User: The target is a DUF6957 family protein from Moritella.

Target sequence: MITEIKDWYIVDVYKDKLFEERIGKVLWGIVIHDEQGRFKTGDYVCTSRLLKISPEKREAYTRTGSSYLLHGSGERVGIAHDDLAIISMGVSPSELDCIKNGFD

Starting nanobody, numbered sequentially: QVQLQESGGGLVQAGGSLRLSCAASGYTDKNIILGWYRQAPGKEREFVAAIKTKGGTSYADSVKGRFTISRDNAKNTVYLQMNSLKPEDTAVYYCAALSLVGSISMYWGQGTQVTVSS

Backbone model:
């Protein structure tokens, strides 16, 4: 099962806000195509914990057996474990960063 | 104060269907994100699905194609239609709400038990 995404983030998940101990990685991105047709183009996905990711080969695999193809450029970001639920609910890593920095 | 009330859980045979509902109240964020998590005995709470006010949705890999999240903004109610249920879907299902106004706040319901027998 393959899902193609763009505007993607490799998200390093840290144990806490000290960012000293990485406990896993997930992938966040915008769906271009899904083999099973379950996502609309433009929907987001936040994956389960990654088993393997190779930006050079443009592929990633989750521990649950899902495969992802990475289109275009992406970013790598870090979050604390408590923030994982937030991005799972559809807040992009850049949106989260903007919200945490606040606005006047 | 934000309140989330789940309903619709129960016992169902494998291959069956259930529809969960969650009534949400007590929040001022018009763009509150609503969703579902679940927790099986001895496991961490895991994401199931979420829906934004404007209808954007996402699903966990394990439920894609079987579960459908929907939302009635007039009633402030979120639904989870669960089809093709498997014994591994057995869990307590929690309604969740995420507000981004002011500070980032996550709210949880009390949960409703879903049991899928073979």
């Amino acid at each position: 099962m393959i899902t193609e995404i763009k505007d993607w983030y490799i998200v390093d998940v840290y144990k806490d806000k000290l960012f000293e101990e990485r406990i896993g990685k997930v992938l966040w991105g915008i769906v271009i195509h899904d083999e099973q047709g379950r996502f609309k183009t433009g929907d987001y996905v936040c994956t389960s914990r990654l088993l393997k990711i190779s930006p050079e080969k443009r592929e990633a695999y989750t521990r649950t057996g899902s495969s992802y193809l990475l289109h275009g450029s992406g970013e790598r970001v870090g979050i604390a474990h408590d923030d994982l639920a937030i991005i799972s609910m559809g807040v992009s890593p850049s949106e989260l960063d903007c919200i945490k920095n606040g606005f006047d | 104060q934000v309140q989330l009330q789940e309903s619709g859980g129960g016992l169902v045979q494998a291959g069956g269907s259930l529809r969960l509902s969650c009534a949400a109240s007590g929040y001022t964020d018009k763009n509150i994100i609503l969703g579902w998590y679940r927790q099986a005995p001895g496991k961490e709470r895991e994401f199931v699905a979420a829906i934004k006010t404007k209808g954007g949705t996402s699903y966990a890999d394990s439920v894609k194609g079987r579960f459908t999240i929907s939302r009635d903004n007039a009633k402030n109610t979120v639904y989870l239609q669960m089809n093709s249920l498997k014994p591994e879907d057995t869990a307590v299902y929690y309604c969740a709400a995420l507000s981004l106004v002011g500070s980032i706040s996550m709210y949880w319901g009390q949960g409703t038990q879903v049991t899928v027998s073979s």

All structures and binding effects here are model predictions, not experimental findings.

The binder's M106, in CDR3, rests against target A85. Estimate whether M106S improves, impairs or maintains binding.

Expert: It likely impairs binding greatly. No reliable binding arrangement emerges, perhaps because small, polar serine cannot cover this nonpolar patch of helix.

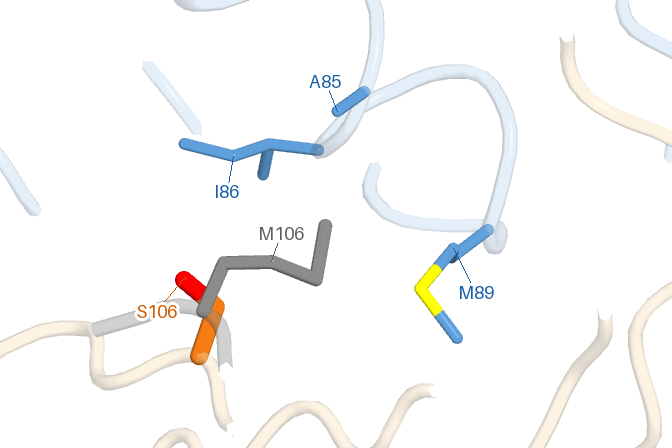
M106S near target A85, I86 and M89, with the old side chain gray, the new one orange and target residues blue. Each close-up shows one of several predicted models, with close polar atoms joined by dashes; the text follows the consensus of the predictions, so the two can differ.

User: CDR3's L98 contacts target I86 and M89. Rank L98F against the template, our best design so far.

Expert: The template is predicted to bind far more strongly. The variant's placement is uncertain; the rigid ring may be too bulky here.

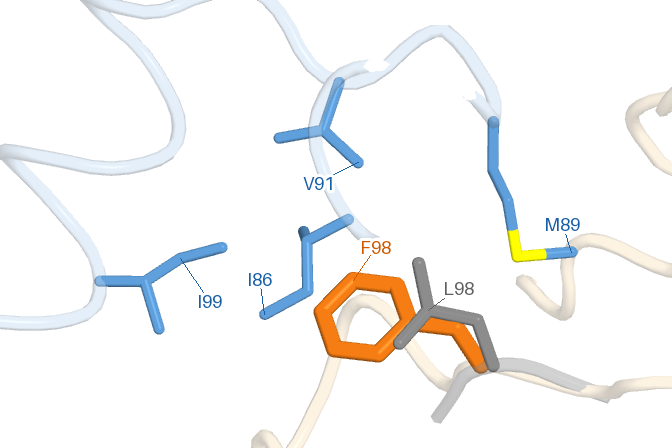
L98F with target I86, M89, V91 and I99.

User: CDR1's I33 leans on target M89. Does I33T bind less well than the template?

Expert: No, it is predicted to bind better and becomes the template. Threonine still meets M89, and binder E44 gains a hydrogen bond to target H81, while binder K52 loses one to target G90. These shifts don't clearly explain the gain.

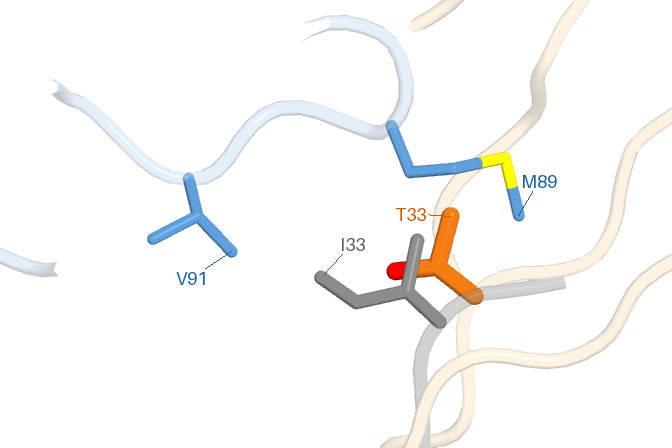
I33T with target M89 and V91.

User: CDR3's G102 grazes target F103. Does G102R lose or gain affinity?

Expert: Neither, by prediction, so the template stays. Arginine finds no lasting partner and probably faces solvent.

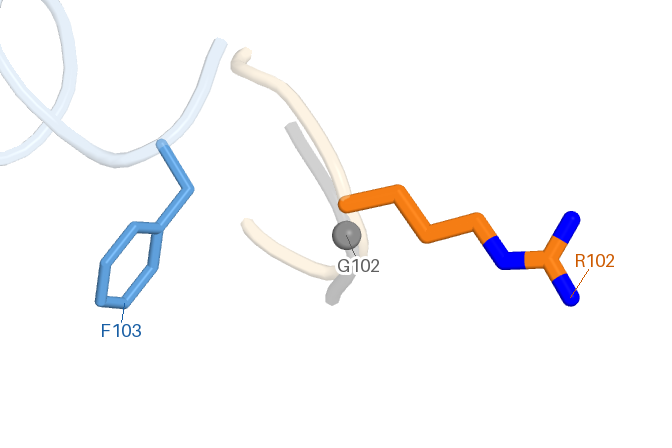
G102R near target F103.

User: In CDR2, G56 brushes target D43, and Y59 brushes target F39. Estimate the effect of G56L+Y59R.

Expert: It likely impairs binding. Leucine lies against D43, and arginine hydrogen-bonds to target R38's backbone. A greasy group beside an acid, or neighboring positive charges, could be costly, but neither mutation can be singled out.

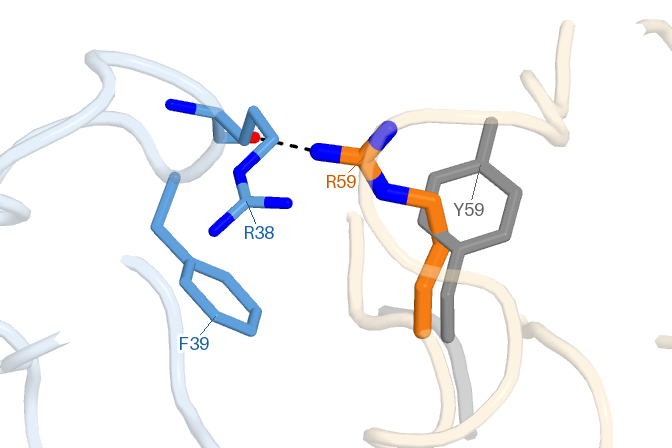
Y59R with target R38 and F39.

User: CDR2's S58 sits against target Y44. Which binds more strongly, S58G or the template?

Expert: They look equivalent in the predictions, and serine stays. Glycine hardly reaches Y44, but binder K52 regains its hydrogen bond to target G90, possibly compensating.

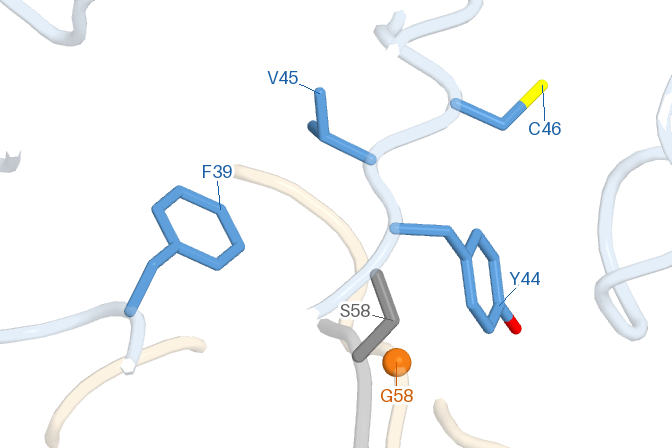
S58G with target F39, Y44, V45 and C46.

User: The binder's G56 and T57 both skim target D43. Does G56A+T57R bind less well?

Expert: No, predicted binding is far better, making this the template. Alanine only grazes target G42 and D43, while R57's backbone hydrogen-bonds to D43 and to target Y44's backbone. This pairing along the target's strand may outweigh having target K40's positive charge nearby, though the mutations share the credit.

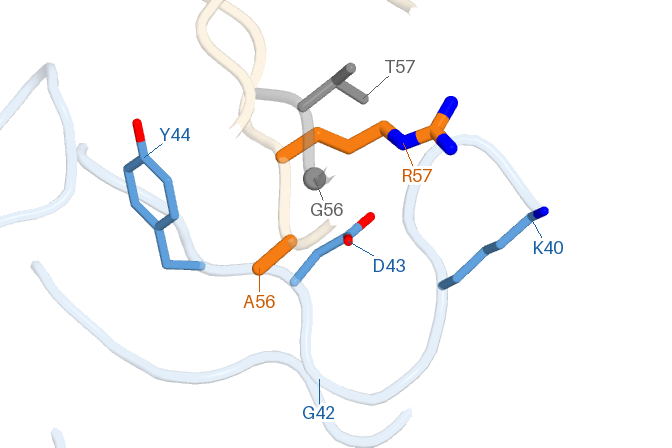
G56A+T57R with target K40, G42, D43 and Y44.

User: The binder's M106 now touches target A85 and M89. Does M106E lose or gain affinity?

Expert: It loses predicted affinity. Glutamate makes only glancing contact with target D82, A85 and I86. Its charge probably suits neither the nonpolar patch nor acidic D82.

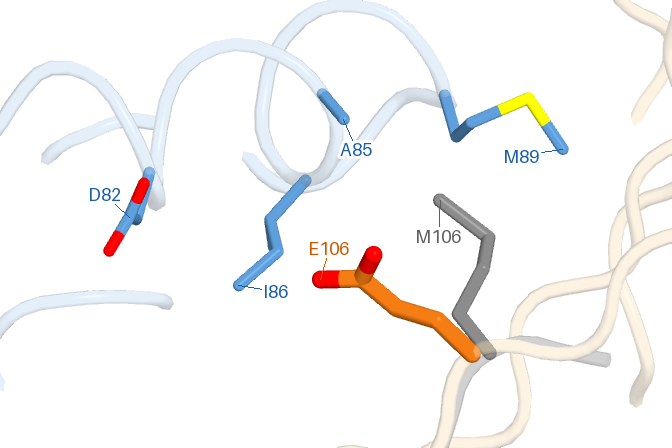
M106E with target D82, A85, I86 and M89.

User: Estimate the effect of M106T at that same contact with target A85 and M89.

Expert: It likely impairs binding. Threonine keeps no stable contact. Together with serine and glutamate, this suggests the position needs both reach and nonpolar character.

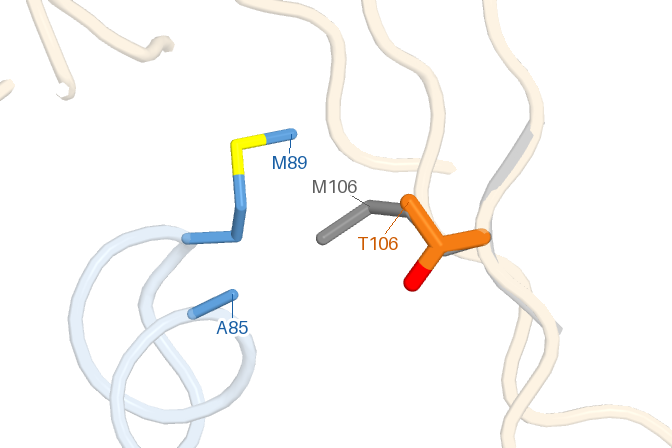
M106T with target A85 and M89.

User: The binder's G102 has no consistent target contact in the current template. How does G102R rank here?

Expert: The two look equivalent in predicted binding. Arginine again finds no partner, suggesting a position outside the working interface. Glycine stays.

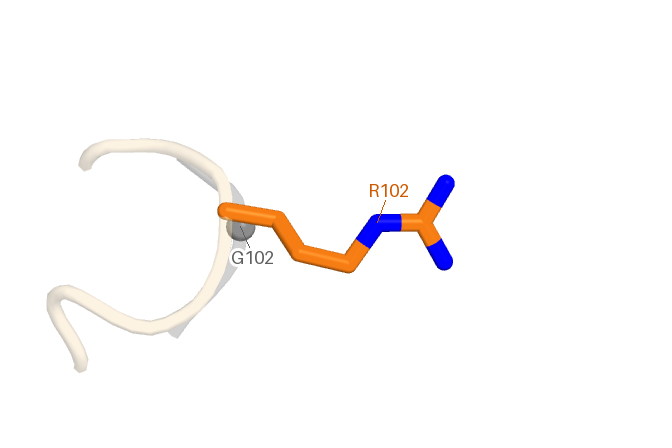
G102R, with no target residue close enough to draw.

User: The binder's L98 rests on target M89. Does L98A bind less well?

Expert: Yes, far less well in the model. Alanine still touches M89 but probably leaves a cavity. Given the phenylalanine result, leucine's size and shape seem to matter.

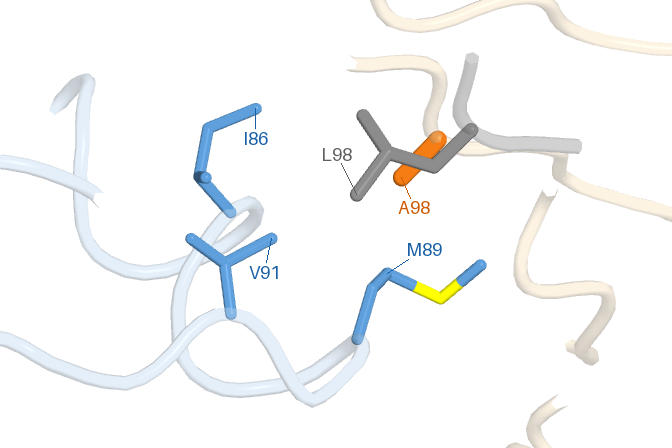
L98A with target I86, M89 and V91.

User: The binder's R57 lies near target K40 and bonds through its backbone to target D43 and Y44. Does R57Y lose or gain affinity?

Expert: It is predicted to lose a great deal. Tyrosine settles against K40, and those hydrogen bonds disappear. Although it removes a like-charge pairing, the ring apparently unseats the loop from the strand.

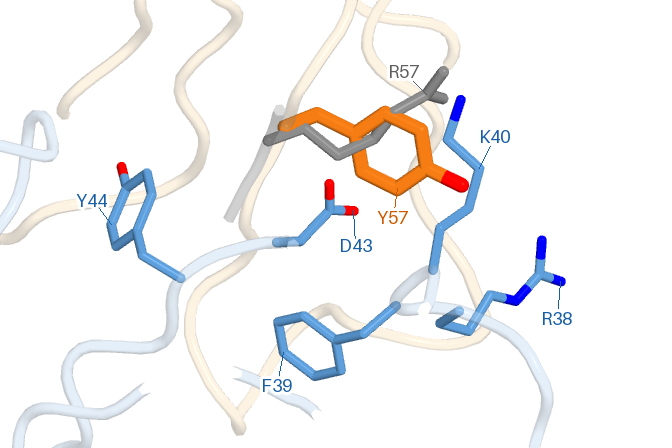
R57Y with target R38, F39, K40, D43 and Y44.

User: The binder's Y59 now contacts target F39. Estimate the effect of Y59F.

Expert: It likely improves binding and is carried forward. The ring stays on F39, while binder K52 and R57 close against target Y44 and D43, respectively. Shedding the hydroxyl may spare the cost of burying a polar group.

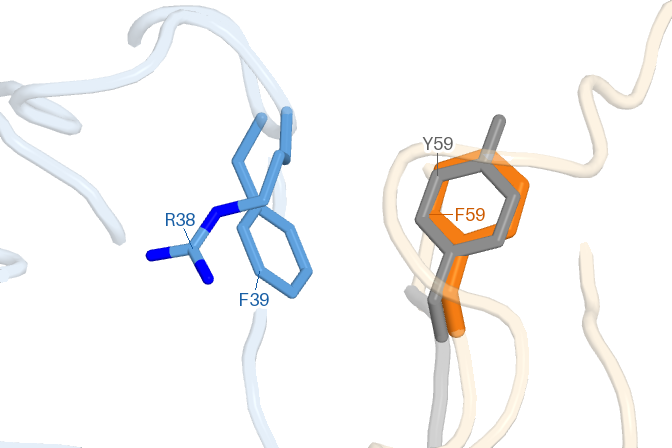
Y59F with target R38 and F39.

User: The binder's A56 lightly touches target G42, D43 and Y44. Rank A56Q against the template.

Expert: Neither is predicted to be stronger, so alanine stays. Glutamine reaches G42, but this peripheral contact seems to add little.

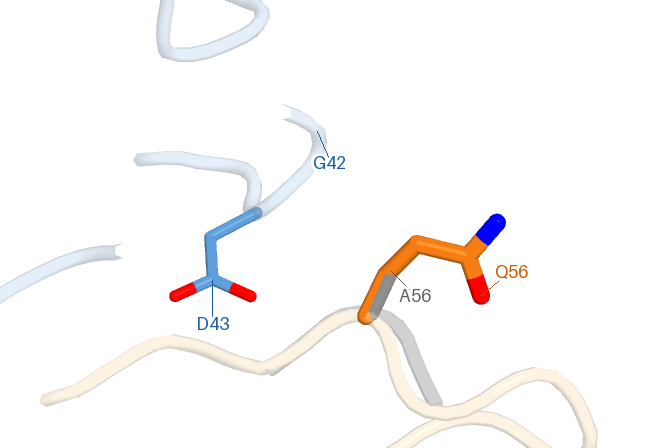
A56Q with target G42 and D43.

User: CDR2's G55 grazes target D43. Does G55E bind less well?

Expert: No, it is expected to bind about as well, and the template is unchanged. Glutamate also just skims D43, probably staying exposed enough for water to screen the like charges.

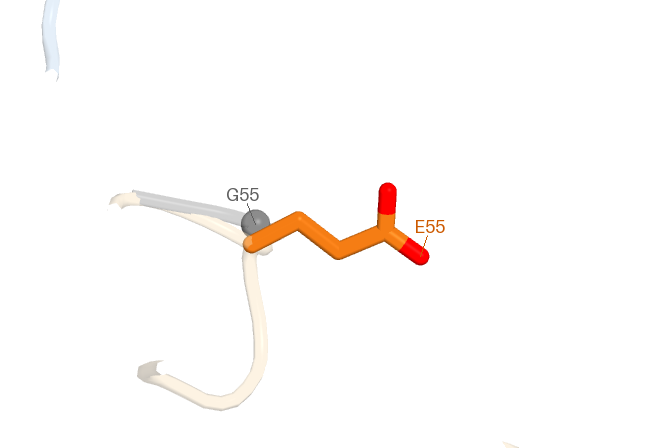
G55E, with no target residue close enough to draw.

User: The binder's S58 contacts target Y44 and hydrogen-bonds to its backbone, while binder L98 meets target M89. Does S58F+L98F lose or gain affinity?

Expert: Predicted affinity drops sharply, with no dependable binding geometry. L98F alone did this earlier, possibly through crowding, so S58F's own effect is unknown.

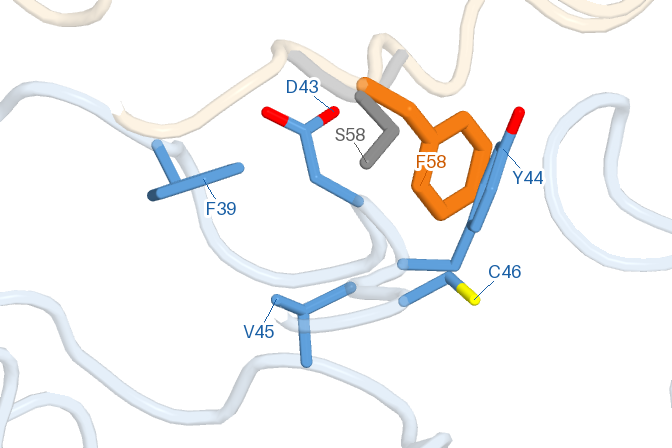
S58F, with the variant overlaid on the earlier design's pose, beside target F39, D43, Y44, V45 and C46.

User: The binder's G55 brushes target D43, and binder A56 brushes target G42, D43 and Y44. Estimate the effect of G55F+A56F.

Expert: It likely impairs binding greatly. F55 stays peripheral, while F56 reaches target W28, I30, Y44 and G90. However, binder K52 loses its hold on Y44 and G90, and R57 loses its backbone bond to D43. The added bulk may displace the loop, though either ring could be responsible.

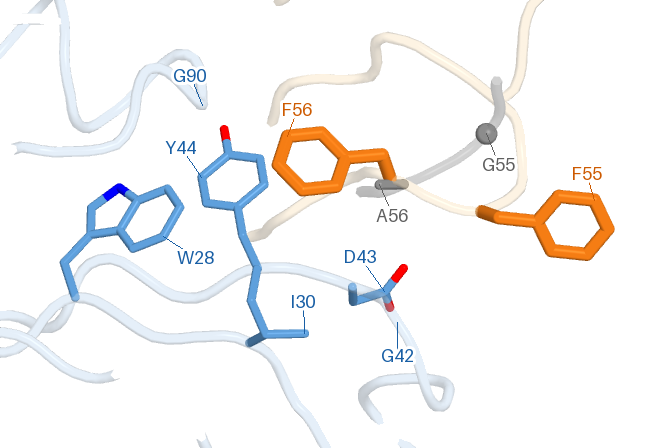
G55F+A56F with target W28, I30, G42, D43, Y44 and G90.

User: Which design is best overall, and what does this target want?

Expert: The best carries I33T+G56A+T57R+Y59F. It is predicted to bind far better than the starting design, with a confidently modelled interface.

Final sequence: QVQLQESGGGLVQAGGSLRLSCAASGYTDKNITLGWYRQAPGKEREFVAAIKTKGARSFADSVKGRFTISRDNAKNTVYLQMNSLKPEDTAVYYCAALSLVGSISMYWGQGTQVTVSS

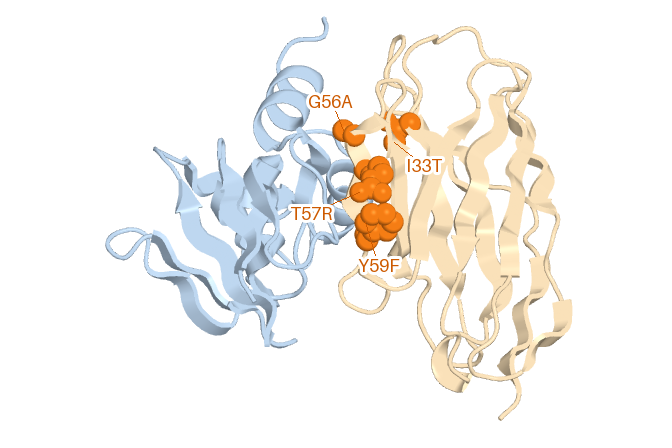
The final complex, with the target pale blue, the binder pale orange and side chains that differ from the start as orange spheres.

The predictions favor close, mostly nonpolar coverage of the target's helical patch. Binder T33, Y37, A50, L98 and M106 surround target M89, while binder L100 and I104 cover target I86, V91 and I99. Position 98 prefers leucine to a smaller or aromatic residue, 106 prefers methionine to polar or charged ones, and 33 prefers threonine to isoleucine.

They also favor CDR2 held against the target's strand. Arginine at binder position 57 supports backbone hydrogen bonds and, in the final model, forms a salt bridge with target D43. Phenylalanine at 59 suits target F39, while binder K52, D61 and K64 supply further hydrogen bonds.

Binder positions 55, 56, 58 and 102 tolerate the single mutations tried without predicted benefit. The changes to avoid are resizing L98, making 106 polar, putting tyrosine at 57 and placing rings at both 55 and 56, where new contacts appear to cost the loop its existing hydrogen bonds.